Side-chain substitutions in a nanobody against a PadR regulator

The target was the regulatory protein PadR, a PadR family transcriptional regulator from the Terrabacteria group.

Target sequence: MNTISSDVIRGYIDTIILFLLLNGPSYGYAISKEIREKSDDKYVIKETTLYSAFSRMQKNGYIQSYAGQAENGKKRTYYTITDEGRRHYRDKCEEWVLTKDVIERFITEE

Starting nanobody, numbered sequentially along the chain: QWQLVESGGGLVQAGGSLRLSCTASGFTLSNYPTAWYRQTAGNEREWVAFILSEDTTDYAKSVKGRFTISRDNAKNTVYLQMNSLKPEDTAVYYCATESDGGGSGGFSHWGQGTPVTVSS

Folding the sequences together gives this model.
């Protein structure tokens, strides 16, 4: 099985979710499905991890939530990215470029 | 079968106003979120506005304060009132809705689009 370890991806979970929100609102199931699809099944986010990330990003002001209901009466929470969230996403992209540069100086193919 | 039809696009001078309509048939639009997107040639669709309920709306930064999304449930129609238009607003505008079932990007049903051109 060729899946990324949770420990490796943990620092970028918020960034991945913010990327998916750059182009409009979404909700938990859709985000989870898109993470799996865009990673070519290499990363399947656990529901608890996803929910924890939403809570953290709301607290930090990166996303906003909107309570709604599906037609069958079930609750559904929609999320949209804020201006601060967009700035945080861009900062993390710059951080990734630096992280990659630093790490590659120590990892060699030999 | 679910259908969304956009209308109201056209040519307008910068600073002008235009109202787009998105009329649904085959389903009750107010049961689902509705969004407006726009697309220029060679680019991905860009989110513009979102309505979940009369009290729950949101807008992209580039249009906030100039565009207003609203819904008329009796006409099964969502509107996008576009004021203070700029040449940068030139695009094909699409409305979209989400049903139960996860399509990529969160929205599963789309209209055919209505073109808007804003001349300088």
């Amino acid at each position: 099985m060729n899946t990324i370890s949770s420990d490796v991806i943990r620092g970028y979970i918020d960034t991945i979710i913010l990327f998916l929100l750059l182009n409009g609102p979404s909700y938990g199931y859709a985000i989870s499905k898109e993470i799996r699809e865009k990673s070519d099944d290499k990363y399947v986010i656990k529901e608890t991890t996803l929910y924890s990330a939403f809570s953290r990003m709301q607290k930090n002001g990166y996303i906003q939530s909107y309570a709604g209901q599906a037609e069958n009466g079930k609750k559904r929470t929609y999320y949209t990215i804020t201006d601060e969230g967009r700035r945080h996403y861009r900062d993390k992209c710059e951080e990734w470029v630096l992280t990659k540069d630093v790490i590659e100086r120590f990892i060699t193919e030999e | 079968q679910w259908q969304l039809v956009e209308s109201g696009g056209g040519l307008v001078q910068a600073g002008g106003s235009l109202r787009l309509s998105c009329t649904a048939s085959g389903f009750t639009l107010s049961n689902y979120p509705t969004a407006w997107y726009r697309q220029t040639a060679g680019n991905e669709r860009e989110w513009v506005a979102f309505i979940l309920s009369e009290d729950t709306t949101d807008y992209a930064k580039s249009v906030k304060g100039r565009f207003t999304i609203s819904r008329d449930n009796a006409k099964n129609t969502v509107y996008l009132q576009m004021n203070s238009l700029k040449p940068e607003d030139t695009a094909v505008y699409y409305c979209a809705t989400e049903s139960d079932g996860g399509g990529s990007g969160g929205f599963s049903h789309w209209g055919q689009g209505t073109p808007v051109t804003v001349s300088s």

Every effect described here comes from a computed assessment of a predicted interface, so neither structures nor outcomes were measured.

The first variant carried F50W in the nanobody's CDR2, where Phe50 lay against Pro25 and Tyr78 of the target. It was predicted to bind more weakly than the starting design and was dropped. No reliable arrangement of the complex emerged, so the new contacts are unknown, but the larger indole ring may not have fitted the space available.

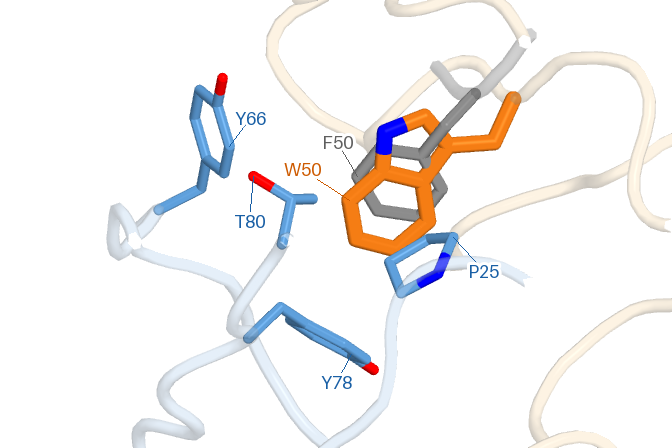
Binder substitution F50W beside target Pro25, Tyr66, Tyr78 and Thr80, with the old side chain gray, the new one orange and target residues blue. The close-ups each come from a single predicted structure, whose polar contacts are dashed; some don't hold up in repeat predictions, and the text doesn't count them.

Y32R replaced a CDR1 tyrosine that rested on the target's Glu71. The substitution was predicted to be harmless but no better, and the starting design stood. Arg32 still lay against Glu71 and added a salt bridge to it, while the binder's Trp47 lost its packing against target Asn23. The charge pair may have done little more than repay the cost of displacing water.

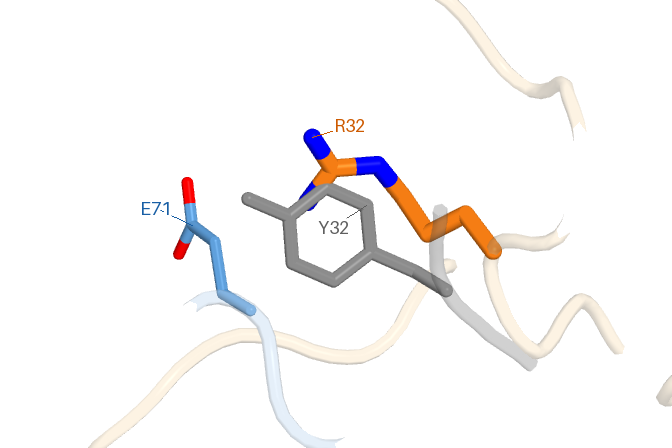
Binder substitution Y32R beside target Glu71.

In CDR3, G106P replaced a glycine that only grazed the target's Ser26, Tyr27 and Ala30. This variant was predicted to bind more tightly and became the best design so far. Pro106 sat against Ser26 and Tyr27, although the binder's Tyr37 no longer packed against target Asn23. The proline ring probably supplied nonpolar surface that glycine lacks, and it may also have stiffened a glycine-rich loop, lowering the cost of ordering it.

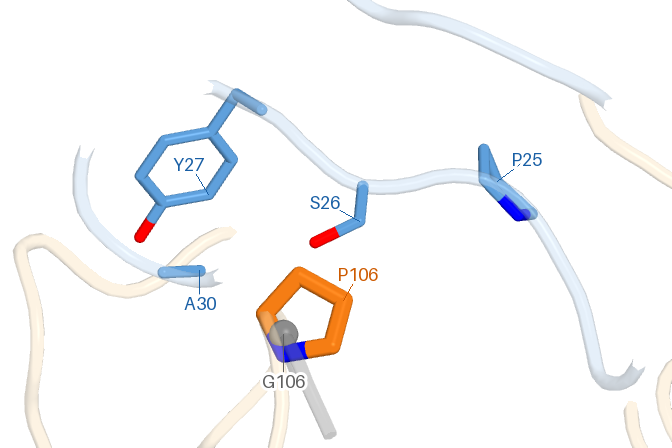
Binder substitution G106P with target Pro25, Ser26, Tyr27 and Ala30.

D100E lengthened a CDR3 aspartate that formed a salt bridge with target Arg76. The predicted effect was neutral, and Asp100 stayed. Glu100 paired with both Lys74 and Arg76 of the target, and the binder's Glu98 gained a hydrogen bond to target Tyr78. The cost of restraining a longer side chain may have offset these polar gains.

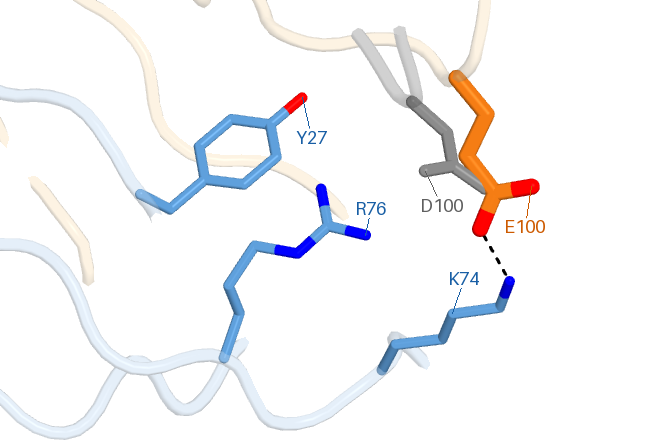
Binder substitution D100E with target Tyr27, Lys74 and Arg76.

The next variant, F107V, altered the CDR3 phenylalanine that leaned on target Pro25. It was predicted to be severely damaging and was discarded. The complex could not be modelled with confidence. Aromatic faces stack well on proline rings, so a plausible explanation is that the short, branched valine could neither cover Pro25 nor support the end of the loop.

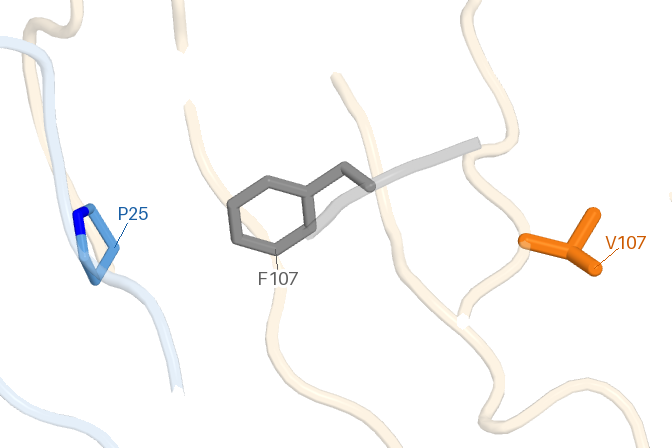
Binder substitution F107V near target Pro25, with the variant laid onto the earlier design's pose.

Y32H+L52I+T56S changed CDR1 and CDR2 together. Beforehand, Tyr32 touched target Glu71, Leu52 lay on target Tyr66 and Tyr78, and Thr56 also met Tyr66. The combination was predicted to be advantageous, and all three substitutions joined Pro106 in the best design so far. Each new residue kept those partners, while Ile52 also reached target Ala67 and the binder's Glu98 gained a hydrogen bond to Tyr78. Isoleucine's branching may suit the surface of the target strand, but the benefit cannot be assigned to any one substitution.

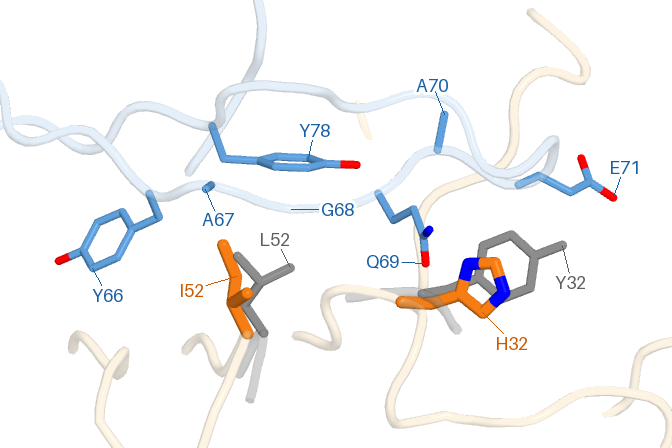
Binder substitutions L52I+Y32H with target Tyr66, Ala67, Gly68, Gln69, Ala70, Glu71 and Tyr78.

E54S shortened a CDR2 glutamate that had no persistent contact with the target. Predicted binding was essentially unchanged, so the serine was not kept. Ser54 hydrogen-bonded to the backbone of target Ala67, but the binder's Ile52 lost its contact with that residue. Elsewhere, binder Tyr37 bonded to the backbone of target Asn23, and binder Asp58 settled against target Tyr66. The gains and the loss may have cancelled.

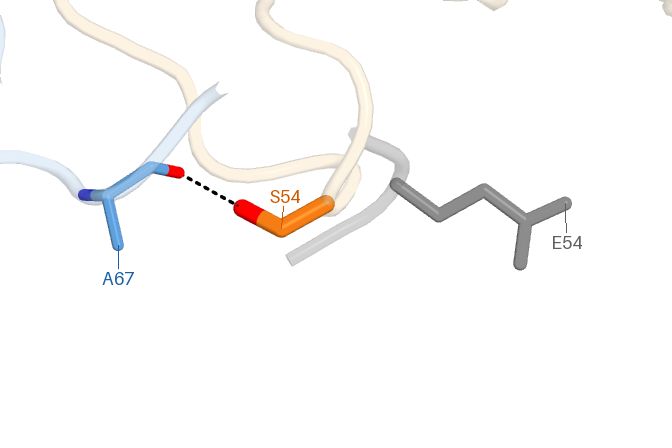
Binder substitution E54S near target Ala67, with the old binder laid onto the new pose.

F50Y added a hydroxyl to Phe50, which by then lay among the target's Pro25, Tyr66, Tyr78 and Thr80. The predicted effect was strongly negative, and phenylalanine was retained. As with tryptophan, no dependable binding geometry was found. The site probably has little room beyond the phenyl ring, and burying a hydroxyl without a partner would add a further penalty.

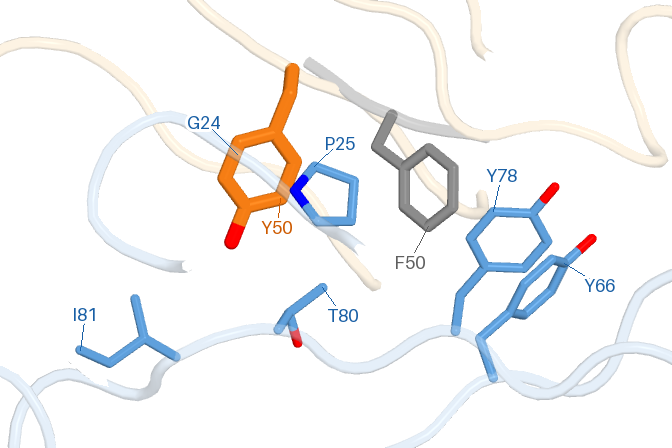
Binder substitution F50Y with target Gly24, Pro25, Tyr66, Tyr78, Thr80 and Ile81.

P33A removed the ring of a CDR1 proline that rested against target Tyr78. This substitution was expected to help and was carried into the best design so far. Ala33 still touched Tyr78. The binder's Ile52 gained packing with target Gly68 and its Asp58 with target Tyr66, whereas its Ser56 and Ser99 eased away from target Tyr66 and Glu71, respectively. A smaller, less constrained residue may have let the neighbouring CDR2 seat better on the target strand.

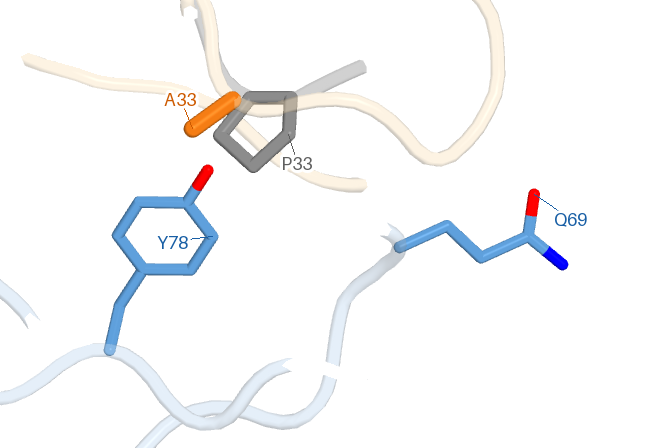
Binder substitution P33A with target Gln69 and Tyr78.

S99K put a positive charge in CDR3, where Ser99 made only glancing contact with target Glu71. It was predicted to be tolerated without benefit and was left out. Lys99 lay along Glu71, and the binder's His32 gained a hydrogen bond to the same residue. The lysine formed no salt bridge, and contact between such flexible side chains was probably worth little.

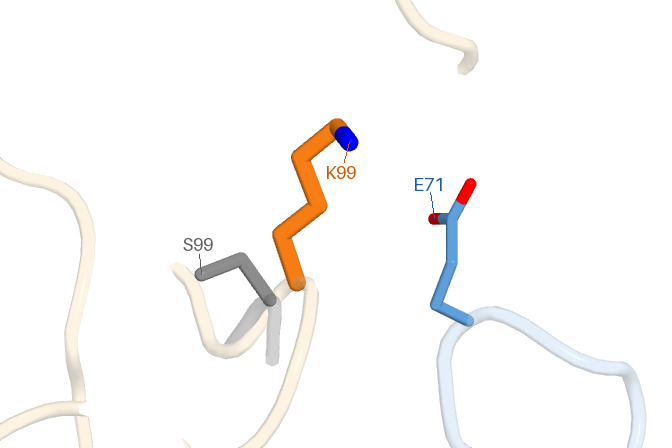
Binder substitution S99K beside target Glu71.

D58R+D100E+G103N combined one substitution in CDR2 with two in CDR3. Asp58 had packed against and hydrogen-bonded to target Tyr66 and Thr80, while the backbones of Asp100 and Gly103 bonded to target Glu71 and Lys33, respectively. The variant was predicted to bind far more weakly and was rejected.

Arg58 kept only the packing with Tyr66, Glu100 turned to a salt bridge with target Lys74, and Asn103 scarcely reached Lys33. The binder's Ser104 gained a hydrogen bond to target Glu37, but its His32 came off Glu71 and its Phe50 off Thr80. Since D100E alone had seemed harmless in an earlier design, losing the short aspartate's hydrogen bonds at position 58 is a reasonable suspect, though that change was not isolated.

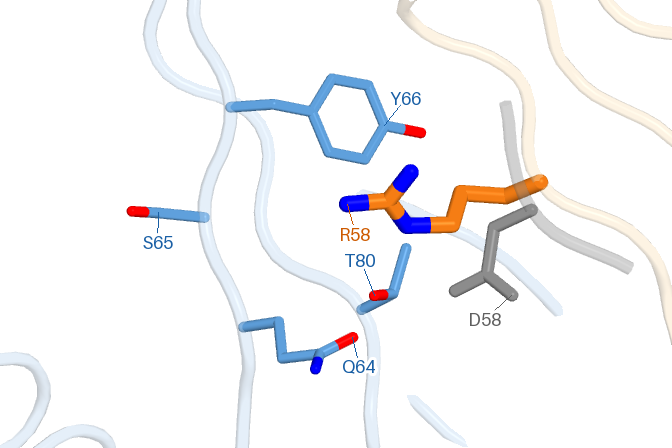
Binder substitution D58R with target Gln64, Ser65, Tyr66 and Thr80.

G103D placed an acidic side chain on the glycine whose backbone bonded to target Lys33. It was expected neither to help nor to hurt, and Gly103 remained. Asp103 lost the hydrogen bond and merely brushed the lysine, without forming a salt bridge. This suggests that the bond was dispensable, and that opposite charges need not pair just because they are close.

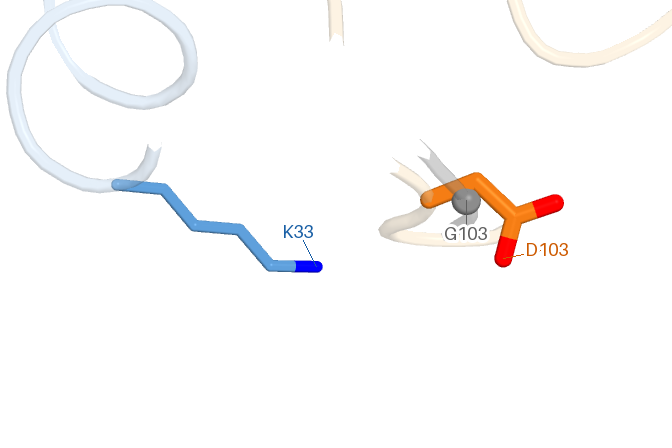
Binder substitution G103D beside target Lys33.

T57S+S99G+D100H involved Thr57, at the fringe of target Tyr66, Ser99, at the fringe of target Glu71, and Asp100, whose backbone bonded to Glu71. Together the substitutions were predicted to be harmless but no improvement, and none was adopted. Ser57 and Gly99 remained marginal, while His100 kept the backbone bond and added a side-chain hydrogen bond to Glu71. A backbone contact can survive a change of side chain, which may explain the tolerance at position 100.

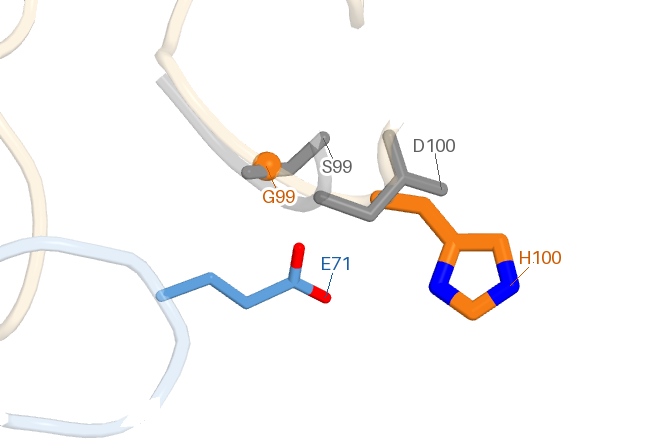
Binder substitutions D100H+S99G beside target Glu71.

E98N removed the charge of a CDR3 glutamate that was paired with target Arg76. The variant was predicted to bind about as tightly as the best design so far, which kept Glu98. Asn98 gave up the salt bridge and lay against target Glu71 instead. Either the bridge contributed little or the new contact made up for it.

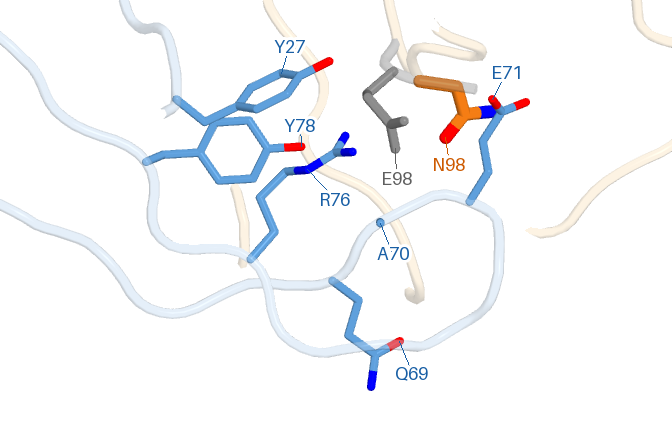
Binder substitution E98N with target Tyr27, Gln69, Ala70, Glu71, Arg76 and Tyr78.

F50V shrank the ring that spanned target Pro25, Tyr66 and Thr80 to a small branched side chain. It was predicted to be harmful and was not taken forward. Val50 reached only Pro25, and the binder's Ile52 lost contact with target Ala67 and Gly68. Taken with the tryptophan and tyrosine variants, this points to a close match of shape, with valine underfilling a site that the larger rings probably overfill.

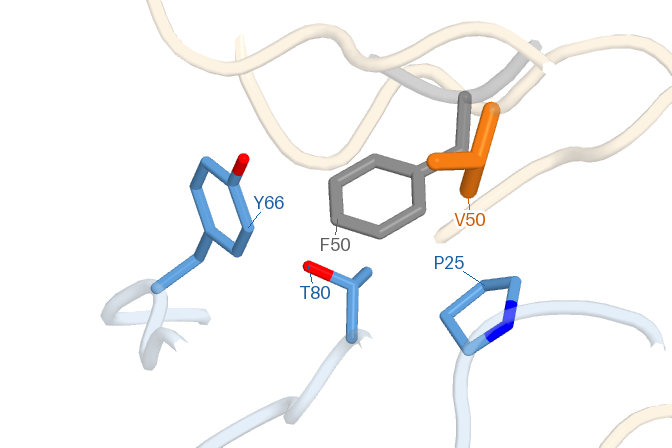
Binder substitution F50V with target Pro25, Tyr66 and Thr80.

H32L replaced a histidine that hydrogen-bonded to the backbone of target Gln69 and Ala70 and rested on Gln69 and Glu71. The predicted effect was negligible, and His32 was kept. Leu32 retained only the packing with Glu71. The contacts do not explain why losing the hydrogen bonds cost so little, although the earlier arginine variant also suggested a permissive position.

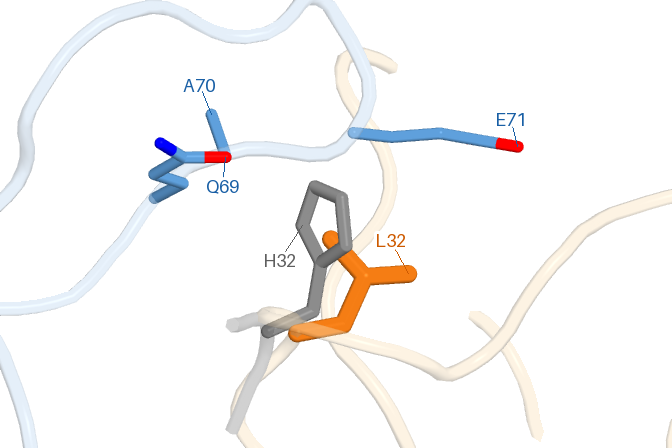
Binder substitution H32L with target Gln69, Ala70 and Glu71.

With S99R, arginine replaced the serine that lightly touched target Glu71. Binding was predicted to stay much the same, so the design was left as it was. Arg99 hardly engaged Glu71 either. As lysine and glycine had also been tolerated, the side chain at this position probably matters little to the interface.

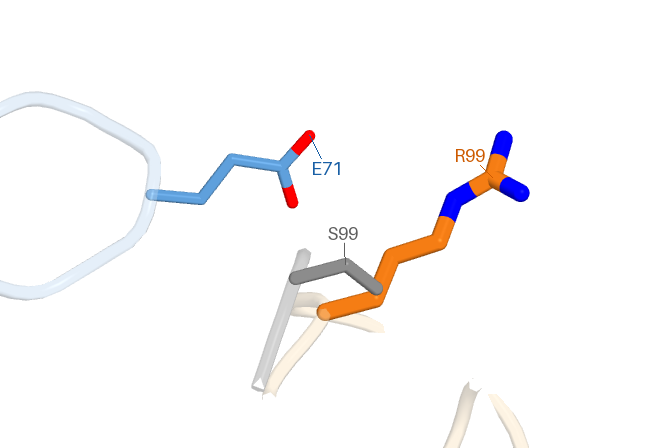
Binder substitution S99R beside target Glu71.

D58Y+D100E+P106A changed the aspartate bonded to target Tyr66 and Thr80, the aspartate whose backbone bonded to target Glu71, and the proline lying on target Ser26 and Tyr27. This combination was expected to hurt badly and was discarded.

Tyr58 stayed against Tyr66 and bonded to the backbone of target Ala67, but the original hydrogen bonds were gone. Glu100 only skimmed target Tyr27, Asn72 and Arg76, and Ala106 held Ser26 alone. The binder's Tyr37 gained a bond to the backbone of target Asn23, while its Phe50 lost Tyr66 and Thr80 and its Ile52 lost Tyr66. A bulky residue at position 58 may have unseated CDR2, but removal of the proline could also account for the damage.

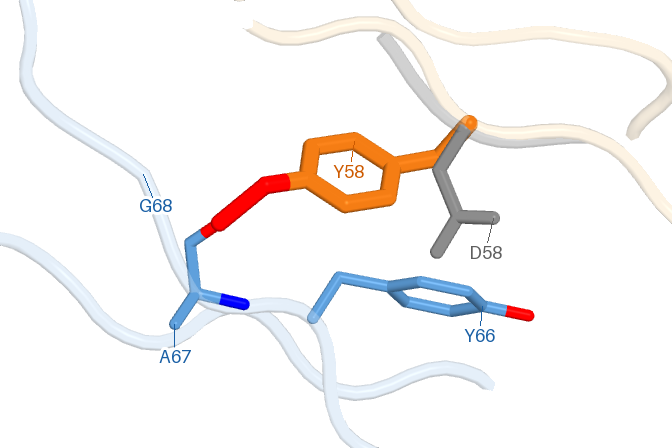
Binder substitution D58Y with target Tyr66, Ala67 and Gly68, with the old binder laid onto the new pose.

The best design overall was the one reached with P33A, carrying Y32H+P33A+L52I+T56S+G106P. It was predicted to bind far more tightly than the starting nanobody, and its interface was modelled with confidence.

Final sequence: QWQLVESGGGLVQAGGSLRLSCTASGFTLSNHATAWYRQTAGNEREWVAFIISEDSTDYAKSVKGRFTISRDNAKNTVYLQMNSLKPEDTAVYYCATESDGGGSGPFSHWGQGTPVTVSS

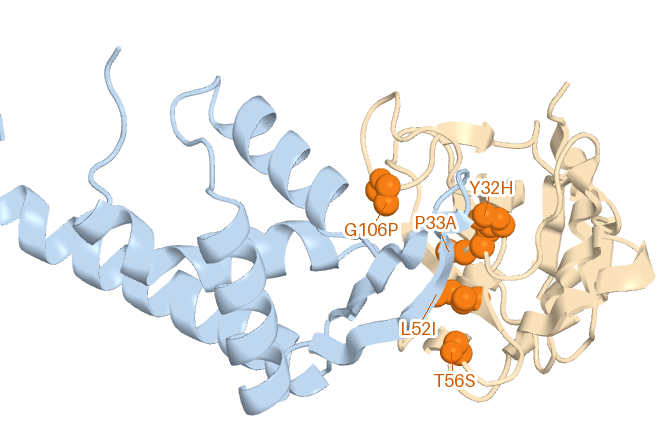
The whole final complex, with the target pale blue, the binder pale orange and the side chains that differ from the start as orange spheres.

Against this target, the predictions favor closely fitted nonpolar packing. They call for phenylalanine at binder positions 50 and 107, both meeting target Pro25, with Phe50 also reaching target Tyr66 and Thr80. They favor proline at binder position 106 against target Ser26 and Tyr27, and a small alanine at 33 against target Tyr78. The binder's Ile52 along the target strand and its short, hydrogen-bonding Asp58 also appear suitable, though both positions were varied only in combinations. Framework residues Arg45 and Trp47 contacted the target loop around Asn23, but were never varied.

The predictions argue against a larger, smaller or more polar residue at binder position 50, against valine at 107 and, less certainly, against bulky residues at 58. Binder positions 32, 54, 98, 99, 100 and 103 accepted other side chains, but extra salt bridges and hydrogen bonds there brought no predicted gain.